The binder covers a largely helical surface of a HEAT repeat domain-containing protein from Hyphomonas, where aromatic and small side chains lie among arginines and lysines.

Target sequence: MTEPHALRNQLAAFDRKSPSVLTEAAATYGSGETYFGMLADLSADEDDAVSSGATWLIKHHAENGEALAPDQCVTLANHLDRITAWDAQLHICQSARLLPYPDKVTDRLLTFARPLLAHRRPFLRAWSLDLLCHLAERDPGITAEAEKVLALAEEDPAASVRARARNLRKARR

Starting 76-residue minibinder: MKELLEAMEDFLDAVARGNGAEAEEKWEEVDEHLDGLSDEQIEEVDRIMQKAIDSGSQEAIEEAFKELKEIVEEAE

Binder helices 2 and 3 make most of the starting contacts, covering target F123, A159 and A163 and pairing acidic side chains with the surrounding positive charges. All structures and binding outcomes here are computed predictions, not measurements.

## Mutant 1: D54E

Binder D54, in helix 3, forms a salt bridge with target K59. Think of D54E as a large upgrade to predicted binding. E54 keeps the bridge and adds hydrogen bonds to target W56 and H91, probably through its longer reach. Elsewhere, binder D46 gains a hydrogen bond to target S160. The mutation is kept.

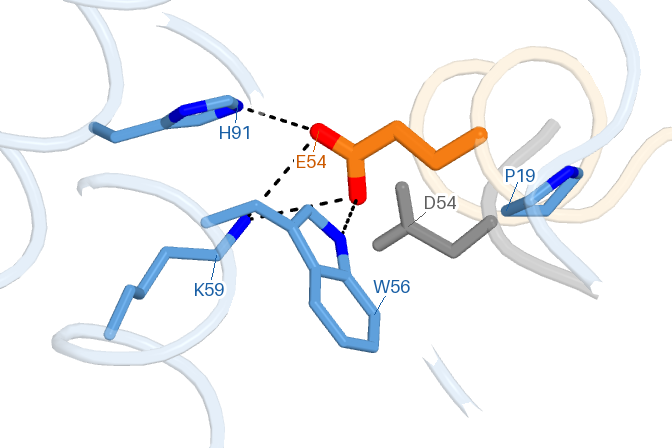
D54E (old side chain gray, new orange) with target W56, K59 and H91 (blue). The close-ups each come from a single predicted structure, whose polar contacts are dashed; the text counts only contacts that most of the models share.

## Mutant 2: G18L, D31I

Binder loop residue G18 grazes target K17, while D31, in helix 2, hydrogen-bonds to the target's A159 and S160 backbone and S160 hydroxyl. This mutant is predicted to bind far more loosely and is discarded. It has no reliable placement, plausibly because isoleucine cannot make those bonds, although G18L may contribute.

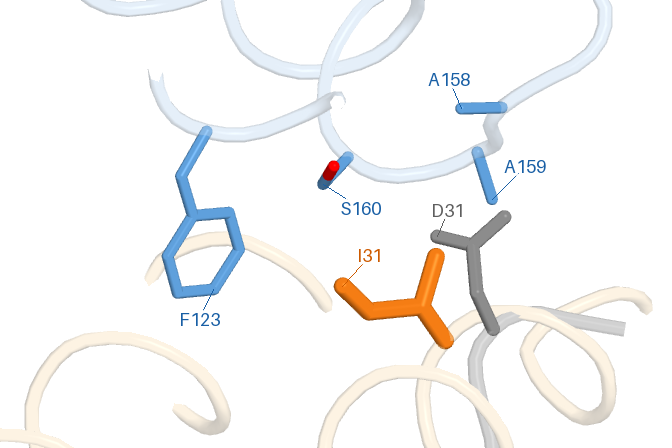
D31I with target F123, A158, A159 and S160.

## Mutant 3: D31T

This mutation alone replaces the aspartate bonded to target A159 and S160. Predicted binding is sharply down against the best design so far. No dependable pose emerges, suggesting that a short, neutral hydroxyl side chain cannot replace the carboxylate.

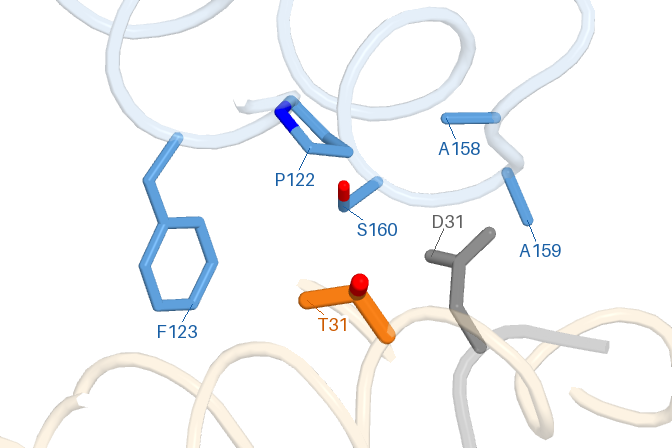
D31T with target P122, A158, A159 and S160.

## Mutant 4: I42V, E54H

In binder helix 3, I42 rests against target A159 and A163, and E54 engages target W56, K59 and H91. According to the prediction, the mutant binds far worse. V42 preserves its packing, but H54 makes only glancing contacts. Losing the glutamate's salt bridge and hydrogen bonds is the likelier cause.

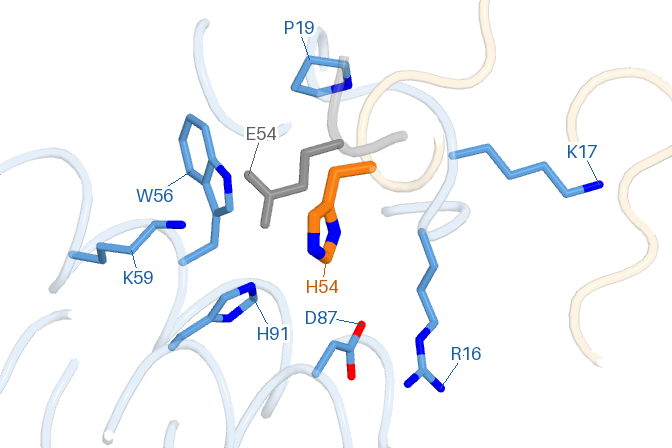
E54H with target K17, P19, W56, K59 and H91.

## Mutant 5: D31S, E54S

Serines replace the binder carboxylates that hold target S160 and K59, respectively. One would expect this mutant to bind much more weakly. It cannot be placed with confidence, probably because serine lacks both charge and reach.

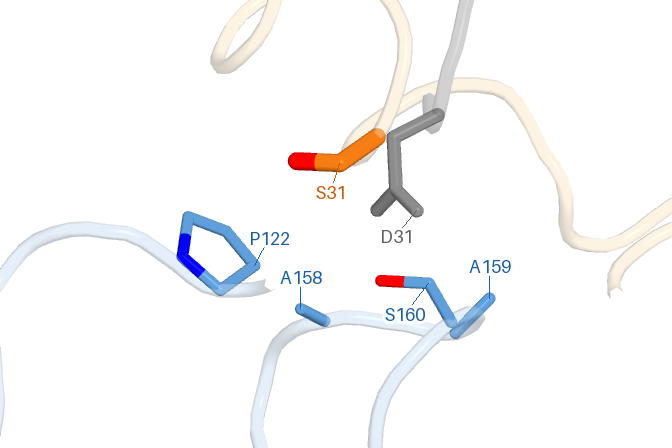
D31S with target P122, A158, A159 and S160.

## Mutant 6: D46H, S55D

Binder D46, in helix 3, touches target F123 and hydrogen-bonds to target S160, while loop residue S55 meets target P19. The pair amounts to a large downgrade in predicted binding. Without a trustworthy pose, the contacts offer no explanation.

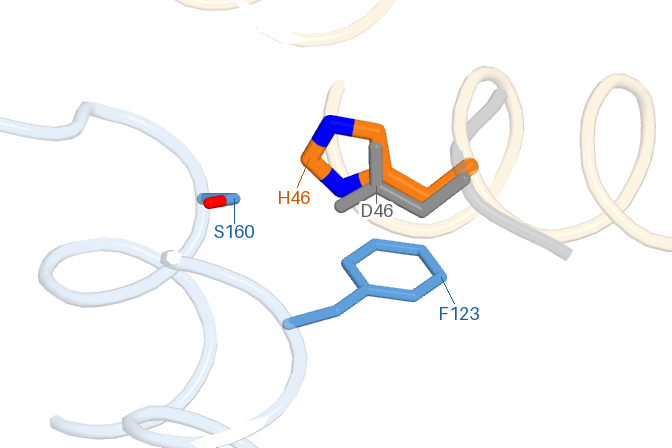
D46H with target F123 and S160.

## Mutant 7: S38T, D46Q

Binder loop residue S38 has no lasting target contact, while D46 meets target F123 and S160. This mutant is modelled to bind more tightly, and both mutations are kept. Q46 packs against the same two residues, T38 stays uninvolved, and binder E24 gains a hydrogen bond to target W86. Neutral glutamine may suit the aromatic neighbour better, though its effect is not isolated.

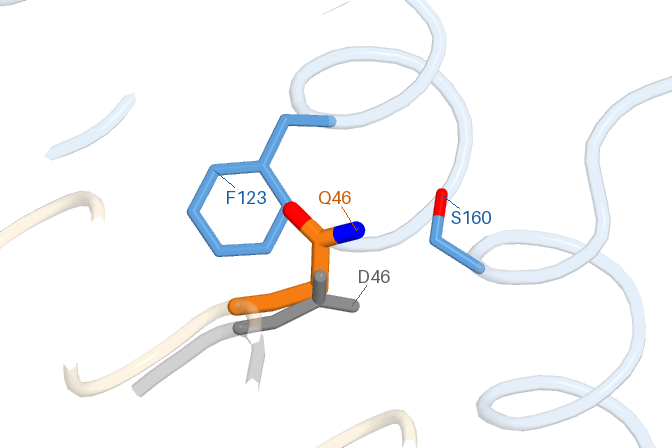
D46Q with target F123 and S160.

## Mutant 8: E24D, W27H

In binder helix 2, E24 bonds to target W86 and R121, and W27 lies against target F123. Computed binding is down against the best design so far. H27 still touches F123, and D24 keeps the R121 salt bridge but loses W86. The smaller side chains may cover this patch less well.

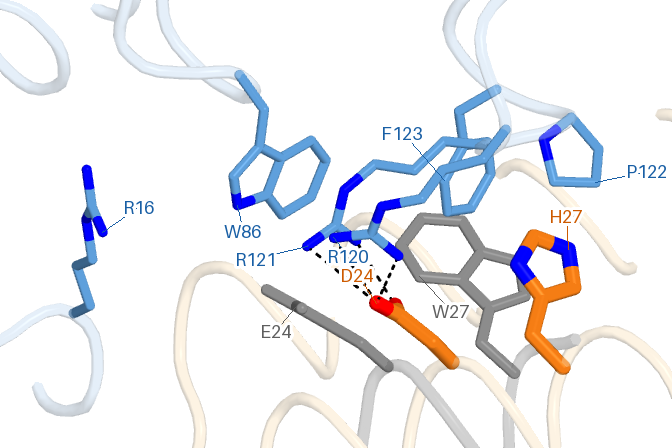
E24D and W27H with target W86, R121 and F123.

## Mutant 9: W27H, D31E

Binder W27 contacts target F123, and D31 bonds to target A159 and S160. The prediction has this mutant binding worse. Both replacements preserve those interactions, and E31 also reaches target P122. Binder E28 and S55 lose packing, but the contacts do not clearly explain the decline.

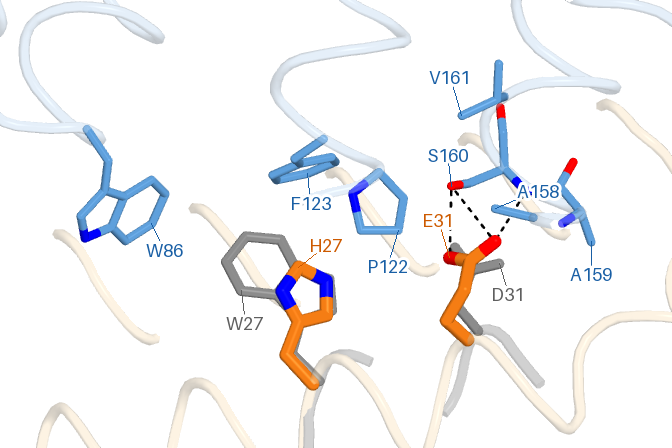
W27H and D31E with target P122, F123, A159 and S160.

## Mutant 10: D31E, E43L

Binder D31 holds target S160, while E43, in helix 3, forms a salt bridge with target R164 and a hydrogen bond with target N167. One would expect tighter binding from this mutant, and both mutations are kept. E31 still bonds to S160, and L43 lies along target A163, R164 and N167. Nonpolar packing may outweigh the lost salt bridge, though neither mutation is tested alone.

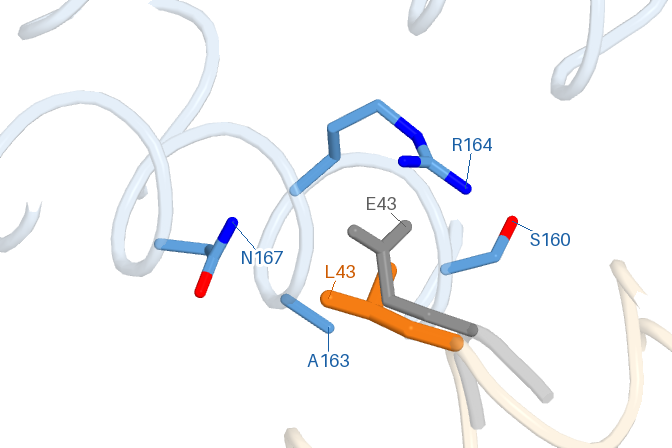
E43L with target A163, R164 and N167.

## Mutant 11: G18Y, E31F, D35F

Binder G18 skims target K17, E31 bonds to target S160, and loop residue D35 pairs with target R162. Think of these aromatic replacements as a large predicted downgrade. No convincing pose remains, possibly because bulky rings crowd the interface while two polar anchors disappear.

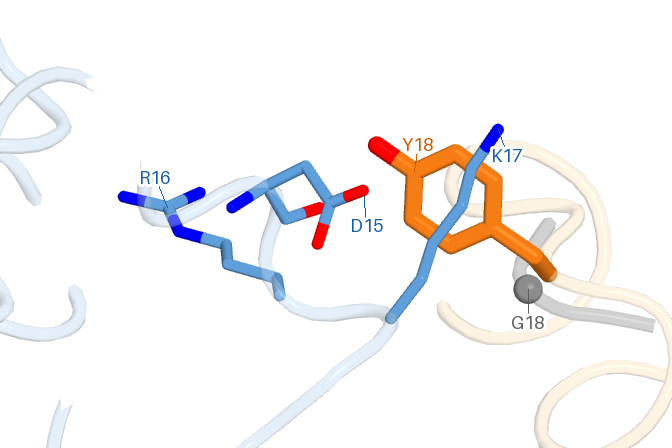
G18Y, laid onto the earlier design's pose, with target D15, R16 and K17.

## Mutant 12: E24S, E31D

Binder E24 forms a salt bridge with target R121, and E31 contacts target P122 and S160. This mutant is predicted to bind more loosely. D31 keeps both contacts, but S24 offers R121 only a hydrogen bond, and binder Q46 loses its bond to target S160. The missing charge at binder position 24 is a plausible cause.

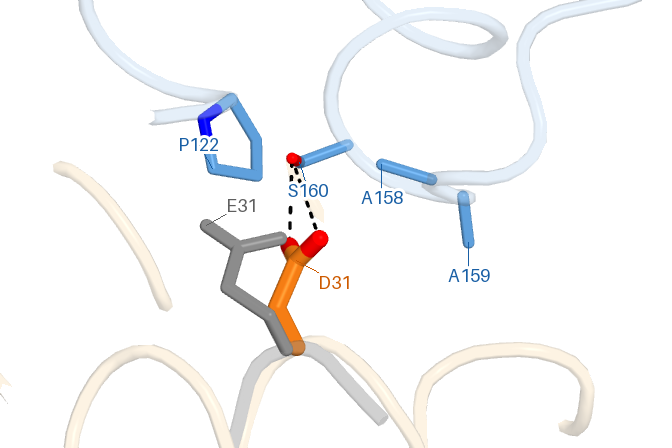
E31D with target P122, A158, A159 and S160.

## Mutant 13: L34F, E54V

Binder loop residue L34 brushes target A159 and S160, while E54 bonds to target W56, K59 and H91. Modelled binding is far down against the best design so far. The placement becomes uncertain, consistent with valine abolishing those polar bonds, although the larger F34 may also interfere.

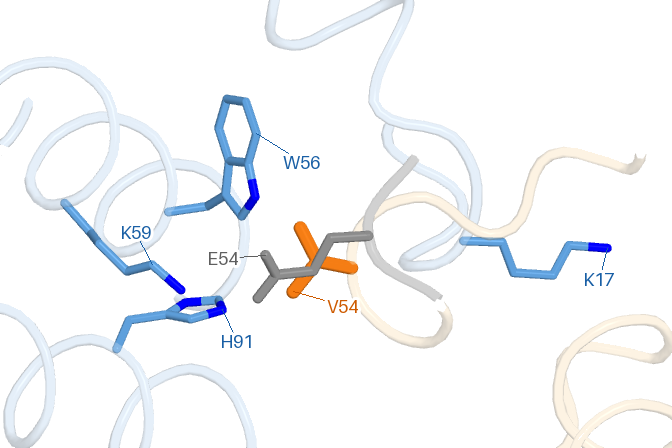
E54V with target K17, W56, K59 and H91.

## Mutant 14: E28L, I53Y, G56S

Binder E28 (helix 2) pairs with target R120, I53 (helix 3) has no persistent contact, and G56 (loop) grazes target P19. According to the prediction, the mutant binds better, and all three mutations are kept. L28 packs against target R121, Y53 lightly touches target R16, K17 and D87, and S56 hydrogen-bonds to the K17 backbone. Binder E25 takes over the R120 salt bridge, so the gain may reflect added contacts at little electrostatic cost.

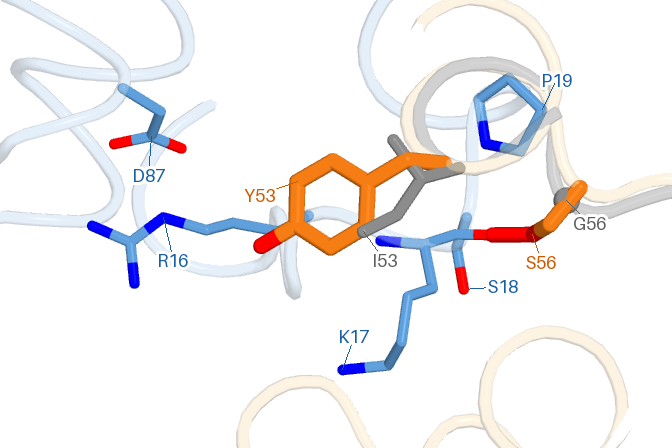
I53Y and G56S with target R16, K17, P19 and D87.

## Mutant 15: W27H, S55D

Binder W27 rests against target W86 and F123, and S55 against target P19. One would expect this mutant to bind more tightly, and both mutations are kept. H27 retains only F123, and D55 retains P19. Binder E24 trades target W86 for a salt bridge with target R120, and binder L28 gains target P122. Both mutations appear in earlier unsuccessful mutants, so their value may depend on the surrounding sequence.

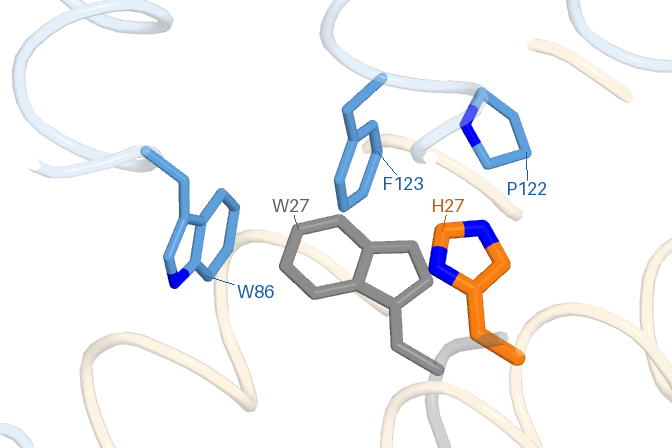
W27H with target W86, P122 and F123.

## Mutant 16: E31V

Binder E31 touches target P122 and A158 and hydrogen-bonds to target A159 and S160. Think of E31V as a large downgrade to predicted binding. V31 keeps only the A158 contact, which suggests that the carboxylate's hydrogen bonds anchor this region.

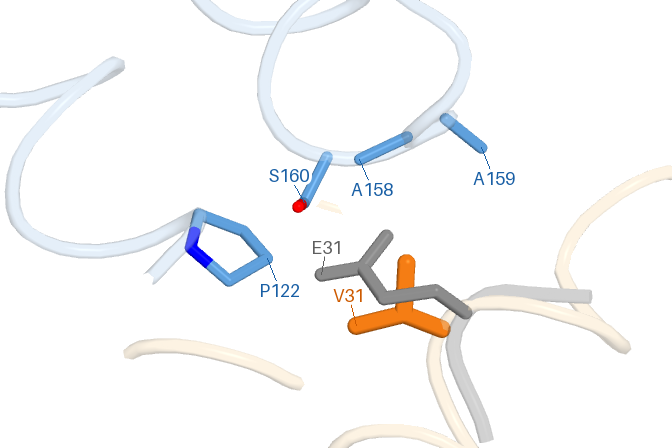
E31V with target P122, A158, A159 and S160.

## The final design

Mutant 15 is the overall best, with far better predicted binding than the start. It carries W27H, E28L, D31E, S38T, E43L, D46Q, I53Y, D54E, S55D and G56S.

Final sequence: MKELLEAMEDFLDAVARGNGAEAEEKHLEVEEHLDGLTDEQILEVQRIMQKAYEDSSQEAIEEAFKELKEIVEEAE

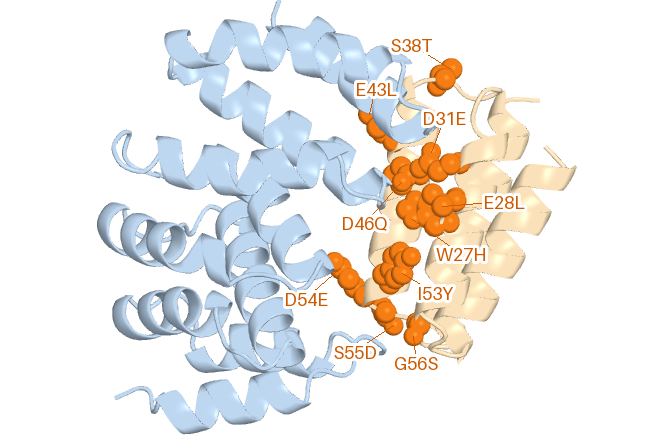
The final complex, with the target pale blue, the binder pale orange and side chains that differ from the start as orange spheres.

The predictions favor two acidic anchors on the binder: aspartate or glutamate at 31, against target A159 and S160, and glutamate at 54, reaching target W56 and H91 near K59. Single mutations support both. Binder E24, D35 and D39 add salt bridges to target arginines.

Evidence elsewhere comes from combined mutations and is less certain. It favors leucine at binder positions 28 and 43 for packing, glutamine at 46 and rings at 27 and 53 around target F123, and serine at 56 beside target K17. Above all, the predictions argue against replacing either anchor's carboxylate with a hydrophobic or neutral polar side chain.